Student: What kind of surface does this nanobody cover on its target, YxiS from Aneurinibacillus?

The target sequence, possibly one domain of the protein, is: MKEKKKVLEQKVTEIYKQDTNAMVLVFAQWCINHGLDPVSVYEEAYPEQTIPVELKSMLALTVPKEEAGDIALEMLMNVLLAFDNECLAAVVQQKAEAIKKR

The starting nanobody is: EVQLVESGGGLVQPGGSLRLSCAASGFTVSTLDTGWFRQAPGQEREFVALIRRRGGATDYEDSAKGRFTISRDNAKNTVYLQMNSLKPEDTGVYFCAARDTREWLGLLFQYWGQGTQVTVSS

Modelled complex:
Amino acid sequence: MKEKKKVLEQKVTEIYKQDTNAMVLVFAQWCINHGLDPVSVYEEAYPEQTIPVELKSMLALTVPKEEAGDIALEMLMNVLLAFDNECLAAVVQQKAEAIKKR
Amino acid sequence: EVQLVESGGGLVQPGGSLRLSCAASGFTVSTLDTGWFRQAPGQEREFVALIRRRGGATDYEDSAKGRFTISRDNAKNTVYLQMNSLKPEDTGVYFCAARDTREWLGLLFQYWGQGTQVTVSS
């Protein structure tokens, strides 16, 4: 019987590394799709942190909203919460509700 | 089948220059975003440069700005990375990657080359 737990742990490690950058990229693109500055939104959630290198790198990989597919708020929220980003998720939820009321 | 093949890596002294090539097959280079990433030993793969499918706009990681230039030759179906003023910190394996931003999860890079080694050392 193969070592399923060890193989799964290796897969999760690689997914986590990819998922961290993927999470940051999707967050940044969601902001751009809604006319928001990802840096400003991040700073609102984490005002005492410096801007992560990952966010700066992923900003270069975003596209104009006209070229992006829709990013469902529910998917973004699930991804942020899976990485324990409750403060960022709360700010994103607040911004999404403000946009919806316009 | 989309394939990306890098070439042009090698050993170069600090301050030197090197031009990497990424030959694409199975798609026309102007239809996908194409970028360069690098990975130093013991470090994570990091973004270096991007040339976008629409309009050919480019973006660079901060450490590459002013030293590296990404370009695209549609006639040869090839993307280049011109690297000038090379530093030992630029040492690593350089990967060409492409993405179709119109697809689901298309913000991630779906296609990767095997990499070419760049070593900047005295």

Tutor: It covers a patch of helices and adjoining loops. All structures and binding effects here are computed estimates, untested by experiment. Numbering runs sequentially along each chain, without an antibody scheme. Each round is compared with the parent sequence, the best design up to that point.

Student: A quick check on R99V/L107E/F109I: gain, loss, or wash?

Tutor: A predicted loss. All three edits lie in the binder's CDR3 loop. Neither the start nor this variant can be placed reliably on the target, so contacts cannot explain the difference.

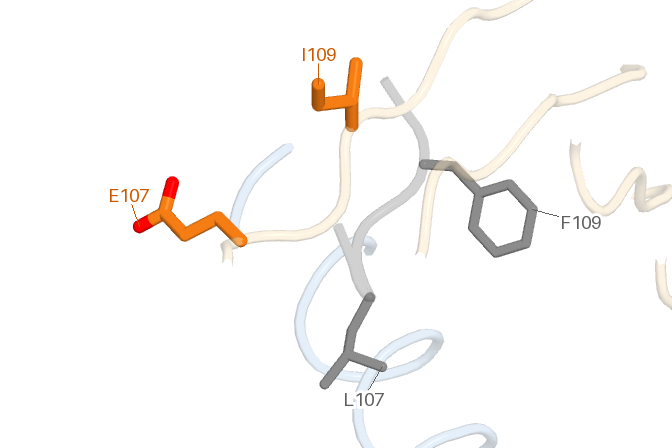
L107E/F109I, with the old binder laid onto the new pose: old side chains are gray, new ones orange, and target residues, blue elsewhere, are too distant to appear. Dashes in these pictures mark polar contacts in a single prediction; the text counts only contacts that most of the models share.

Student: Imagine a version that differs only by L107V. How does its affinity compare?

Tutor: Its predicted affinity is much higher, and it becomes the parent sequence. The binder now has a credible pose, with Val107 in CDR3 resting against the target's helical Leu25 and Gln29. Valine is shorter than leucine but still hydrophobic, so it may let the loop settle closer to the helix.

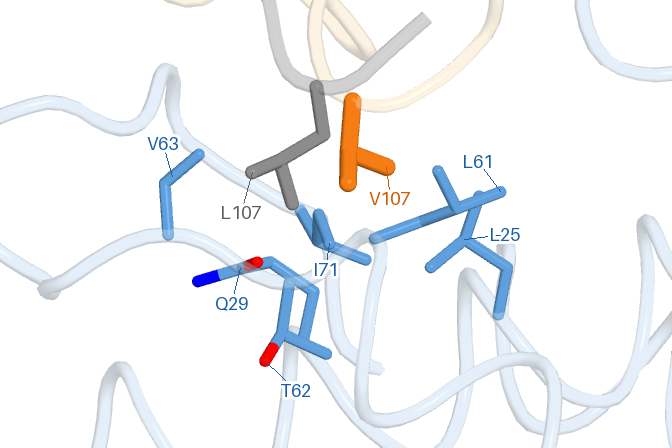
L107V among target residues Leu25, Gln29, Leu61, Thr62, Val63 and Ile71.

Student: Say we put T101Y/R102N/E103Y into the binder. Gain, loss, or no real change?

Tutor: A large modeled loss. In CDR3, Thr101 lies against target Val63 and hydrogen-bonds to the backbones of Glu67 and Gly69. Tyrosine keeps only the Val63 contact. Asn102 gives up arginine's faint contacts, while Tyr103 reaches target Leu8 instead of grazing Gly69. The missing hydrogen bonds are a plausible cause, though no edit is isolated.

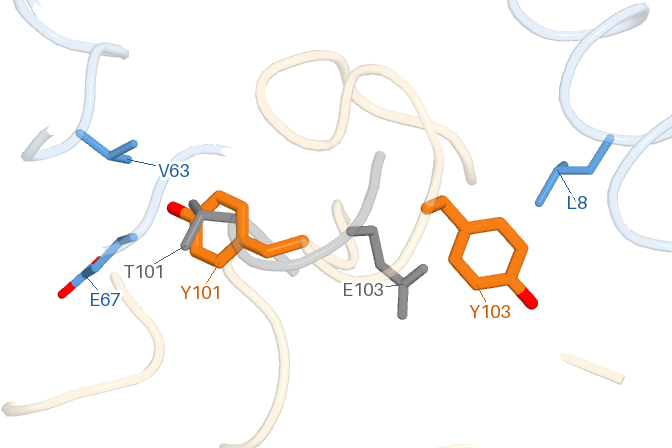
T101Y/E103Y with target Leu8, Val63 and Glu67.

Student: Does L50F/E103G/V107A weaken binding?

Tutor: Yes, sharply, in the prediction. Yet the partners persist: binder position 50 in CDR2 meets target Leu61, 103 grazes Gly69, and 107 meets Leu25 and Gln29. Framework Glu44 even gains hydrogen bonds to target Thr20. The contacts leave the loss unexplained, though alanine may underfill its site, phenylalanine may crowd, or glycine may loosen the loop.

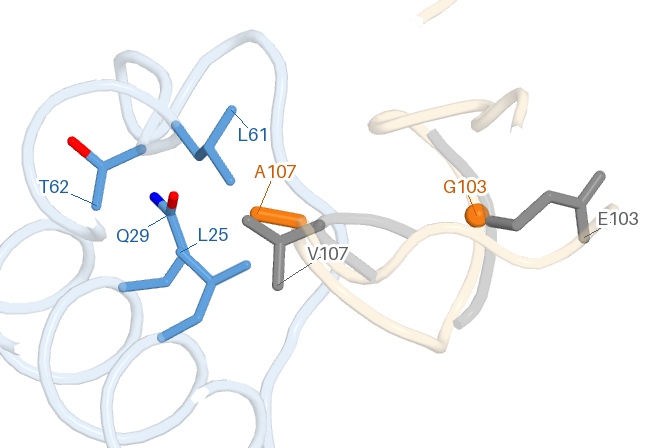
E103G/V107A with target Leu25, Gln29, Leu61 and Thr62.

Student: Does R52F/R53S/L108F tend to improve or spoil binding?

Tutor: It is predicted to spoil it badly. In the parent sequence, CDR2's Arg52 hydrogen-bonds to the target backbone at Ala60 and Thr62, and Arg53 brushes Glu67. CDR3's Leu108 sits on target Ala22, Leu25 and Val26. The variant has no dependable pose, so the damage cannot be traced to one edit.

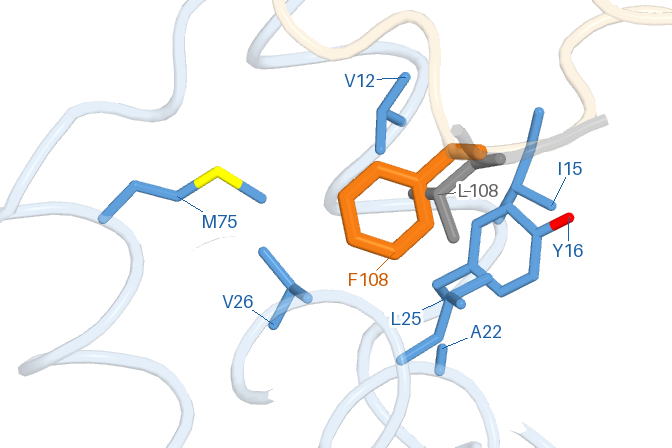
L108F with target residues including Tyr16, Ala22, Leu25 and Val26.

Student: I'm curious whether L105D leaves the target bound more firmly.

Tutor: No, far less firmly, as modeled. Leu105 in CDR3 nestles against target Ile71 and Met75, whereas aspartate only skims Met75, and the pose shifts. A charged group is costly to remove from water, and these nonpolar partners probably offer it nothing in return.

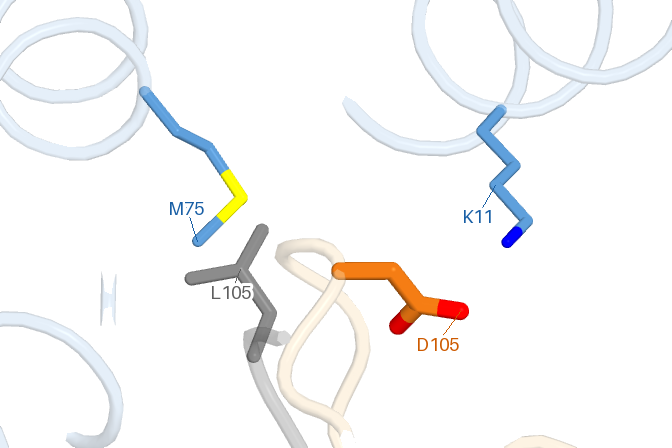
L105D near target Lys11 and Met75, with the old binder laid onto the new pose.

Student: Is R52M/R53Y/L108I a gain, a loss, or a wash?

Tutor: A computed loss. Neither edited CDR2 residue holds a lasting contact, and Ile108 keeps target Ala22 and Val26 but loses Leu25. A new hydrogen bond from binder Glu61 to target Ser57 apparently does not compensate. Either removing the arginines or changing the branching at 108 could be responsible.

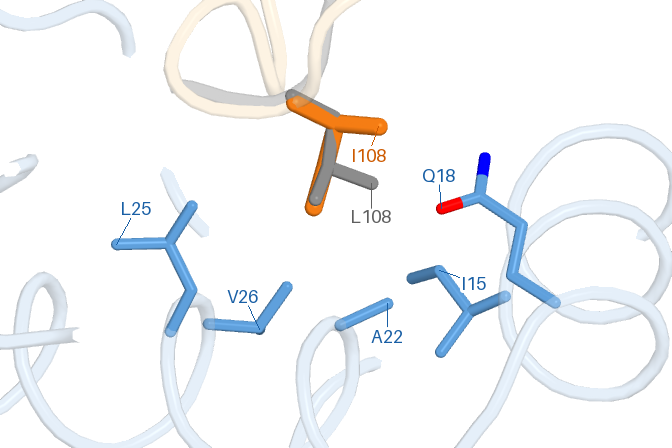
L108I with target Ile15, Gln18, Ala22, Leu25 and Val26.

Student: Picture the parent sequence with only R52H. How does affinity compare?

Tutor: Predicted affinity is roughly unchanged, and arginine stays. Histidine loses the hydrogen bonds to target Ala60 and Thr62 and merely brushes Val63. This suggests those bonds add little net benefit, perhaps because water can satisfy the same backbone groups.

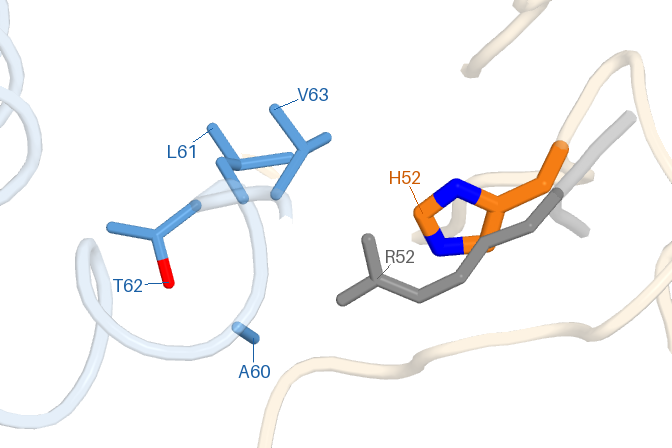
R52H beside target Ala60, Leu61, Thr62 and Val63.

Student: Suppose we introduce L50V/R53A/L108F. Gain, loss, or no real change?

Tutor: A large predicted loss. Val50 still meets target Leu61, Ala53 drops a marginal contact with Glu67, and Phe108 adds target Tyr16 to leucine's partners. Touching more need not mean fitting better. Both variants carrying Phe108 fare poorly, hinting that the ring is too bulky, but both also alter CDR2.

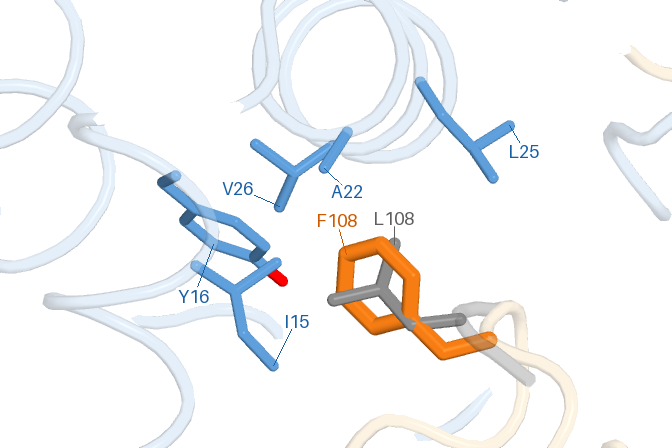
L108F with target Ile15, Tyr16, Ala22, Leu25 and Val26.

Student: Does E103R/W104P/Q110A weaken binding?

Tutor: No, it is predicted to strengthen it, and all three CDR3 edits join L107V in the parent sequence. Position 103 still grazes target Gly69, Pro104 brushes Gly69 as well as Asp70, and 110 remains without a stable partner. Nearby, binder Leu105 gains a backbone-to-backbone hydrogen bond with target Asp70, although binder Phe37 and Phe109 ease off Leu61. Proline restricts the backbone and may shape the loop favorably, but this round cannot assign credit.

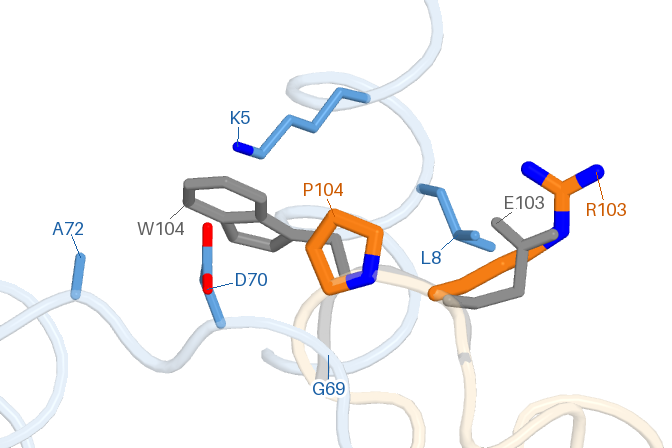
E103R/W104P with target Lys5, Leu8, Gly69, Asp70 and Ala72.

Student: Can you tell me whether R52H/R103Y/F109N improves or spoils binding?

Tutor: It is expected to spoil it severely, and no reliable pose remains. Beforehand, Arg52 bonds to the target backbone, while Arg103 and Phe109 lightly touch target Gly69 and Leu61, respectively. Since R52H alone is tolerated in the earlier parent sequence, suspicion falls on the CDR3 edits or the combination.

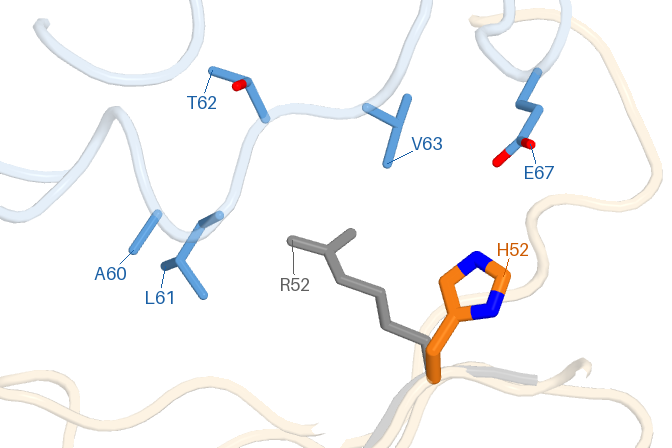
R52H near target Ala60 through Val63 and Glu67, with the variant laid onto the earlier pose.

Student: Does R99M leave the target held more firmly than the parent sequence does?

Tutor: No, much less firmly, by prediction. Arg99 in CDR3 hydrogen-bonds to the backbone of target Leu61, and with methionine the binder's placement becomes uncertain. Methionine's side chain cannot donate that bond, so an anchor may be lost, though arginine could also support the loop's shape.

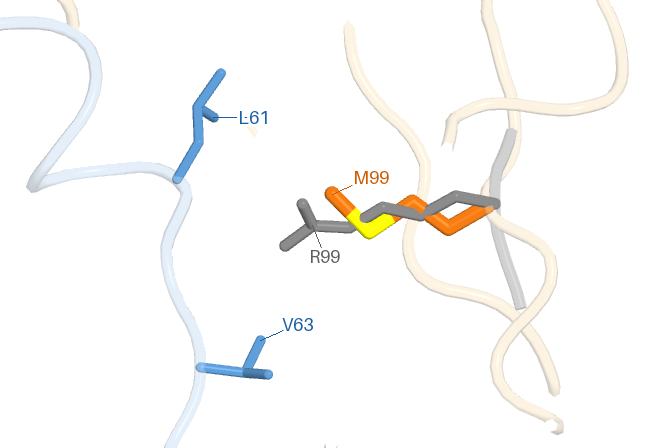
R99M near target Leu61 and Val63, with the variant laid onto the earlier pose.

Student: A quick check on P104W: gain, loss, or wash?

Tutor: A large modeled loss. Proline skims target Gly69 and Asp70, and the restored tryptophan skims Asp70 and Met75. Binder Glu44 also leaves the like-charged target Asp19, which should if anything help. Contacts explain little, but this single reversal shows that proline matters here, probably through loop shape.

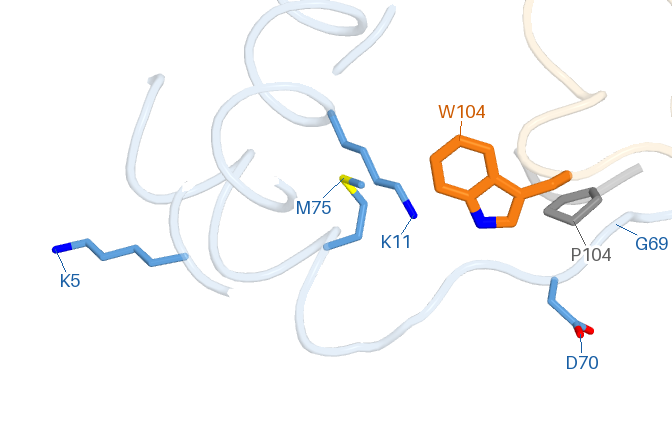
P104W with target Lys5, Lys11, Gly69, Asp70 and Met75.

Student: Imagine changing only L32Y/R103E/A110R. Where does affinity land?

Tutor: At a comparable predicted level, so the parent sequence stands. Positions 32, in CDR1, and 110 have no lasting target contact before or after, and 103 grazes Gly69 with either charge. Binder Phe37 and Phe109 settle back onto target Leu61 without net benefit. This fits proline supplying most of the earlier three-edit gain.

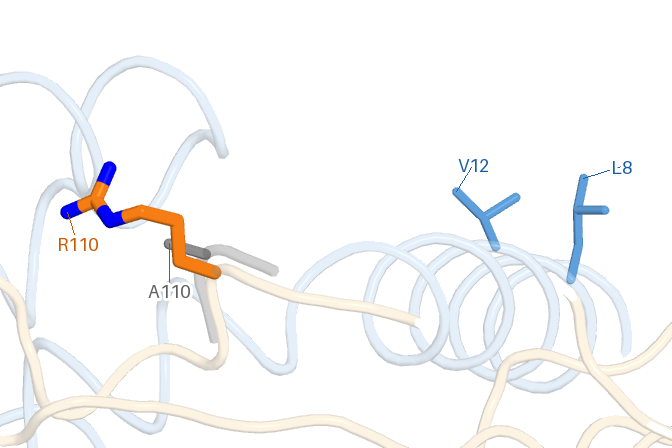
A110R with target Leu8 and Val12.

Student: Say we build in L108S. Gain, loss, or no real change?

Tutor: A large computed loss. Leucine covers target Ala22 and Val26, while serine scarcely reaches Val26. A small polar side chain probably leaves this hydrophobic helix face poorly covered.

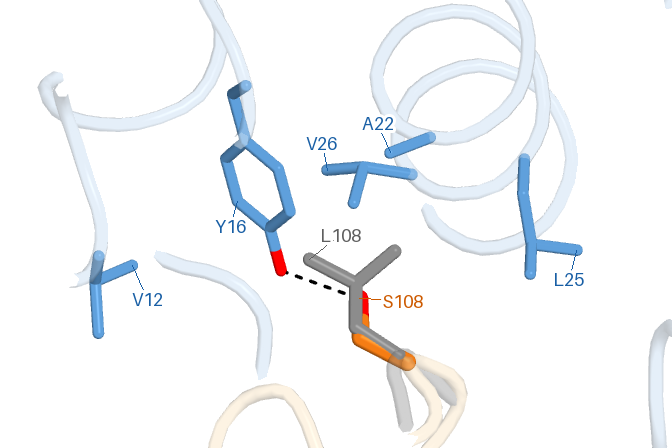
L108S with target Val12, Tyr16, Ala22, Leu25 and Val26.

Student: Is binding weakened by T101Y/L105I/F109L?

Tutor: Yes, greatly, in the model. Tyr101 loses threonine's hydrogen bonds to target Glu67 and Gly69. Ile105 loses leucine's close packing and its bond to Asp70. The pose shifts, with Leu109 now meeting target Tyr16, Leu25 and Val26, and binder Phe37 replacing Phe47 and Leu50 on target Leu61. Tyr101 again accompanies a large loss, though again with other edits.

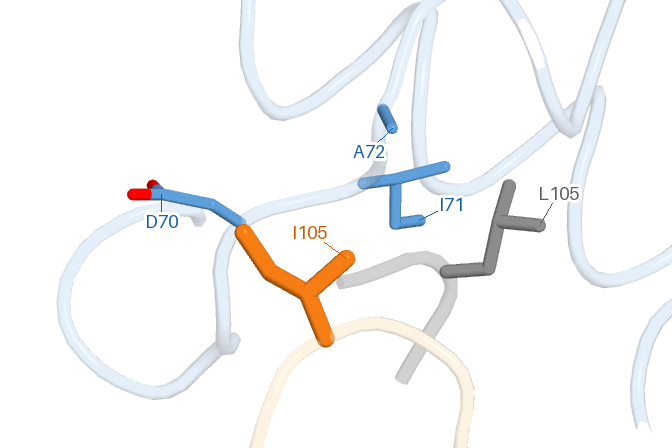
L105I near target Asp70, Ile71 and Ala72, with the old binder laid onto the new pose.

Student: Does R54K tend to improve binding or spoil it?

Tutor: It seems to do neither in the prediction, so Arg54 stays. Both side chains at this CDR2 position lie against target Glu67 and form a salt bridge with it. Either long, positive residue apparently serves.

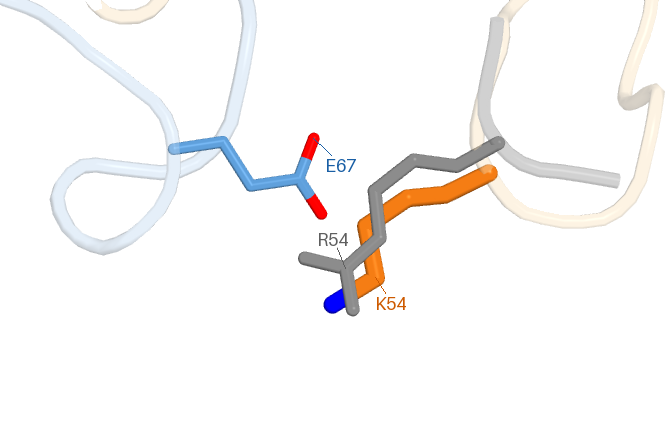
R54K beside target Glu67.

Student: I wonder whether L105I alone holds the target more firmly.

Tutor: No, about as firmly, as modeled, and leucine stays. Isoleucine gives up packing against target Val26 and Ile71 but keeps Met75 and the backbone bond to Asp70. Unlike aspartate, it preserves hydrophobic character, which may suffice. The loss with T101Y/L105I/F109L therefore probably reflects the other edits or their combination.

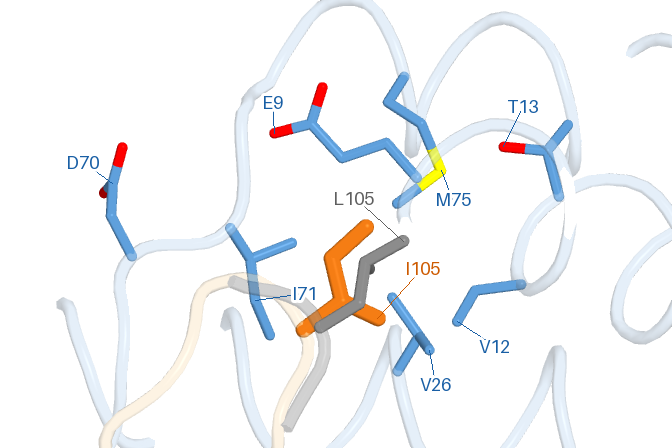
L105I with target residues including Val26, Asp70, Ile71 and Met75.

Student: Which design comes out best overall?

Tutor: The one carrying E103R/W104P/L107V/Q110A. Its predicted binding is far better than the start's, with moderate confidence in the modeled interface.

Its sequence is: EVQLVESGGGLVQPGGSLRLSCAASGFTVSTLDTGWFRQAPGQEREFVALIRRRGGATDYEDSAKGRFTISRDNAKNTVYLQMNSLKPEDTGVYFCAARDTRRPLGVLFAYWGQGTQVTVSS

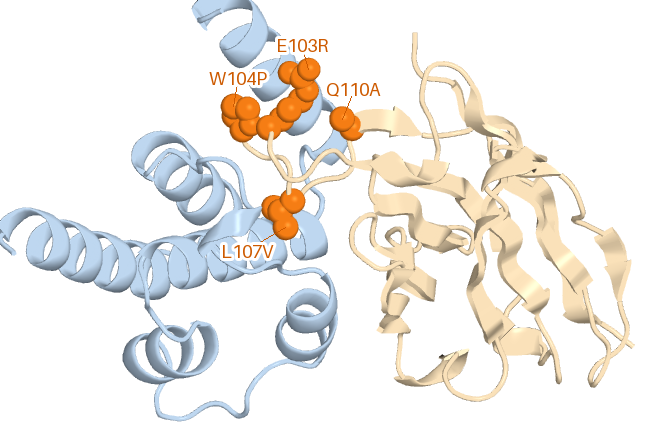
The whole final complex, with the target pale blue, the binder pale orange, and side chains that differ from the start as orange spheres.

Student: What does this target want from a binder?

Tutor: The predictions favor aliphatic CDR3 side chains of the right size: valine at 107 against target Leu25 and Gln29, leucine at 108 against Ala22 and Val26, and leucine or isoleucine at 105 against Met75. They also favor hydrogen bonds to the target backbone from Arg99, Thr101 and the backbone of 105, with Pro104 probably shaping the loop.

Around that core, binder Phe47 and Leu50 cover target Leu61, Glu44 bonds to target Thr20, and a positive residue at 54 pairs with target Glu67. Position 52 tolerates histidine, and charge at 103 and 110 seems flexible.

The predictions argue against aspartate at 105, serine at 108, methionine at 99, tryptophan at 104 and leucine at 107. Aromatic rings at 101 and 108 also look risky, though that evidence comes only from combined edits.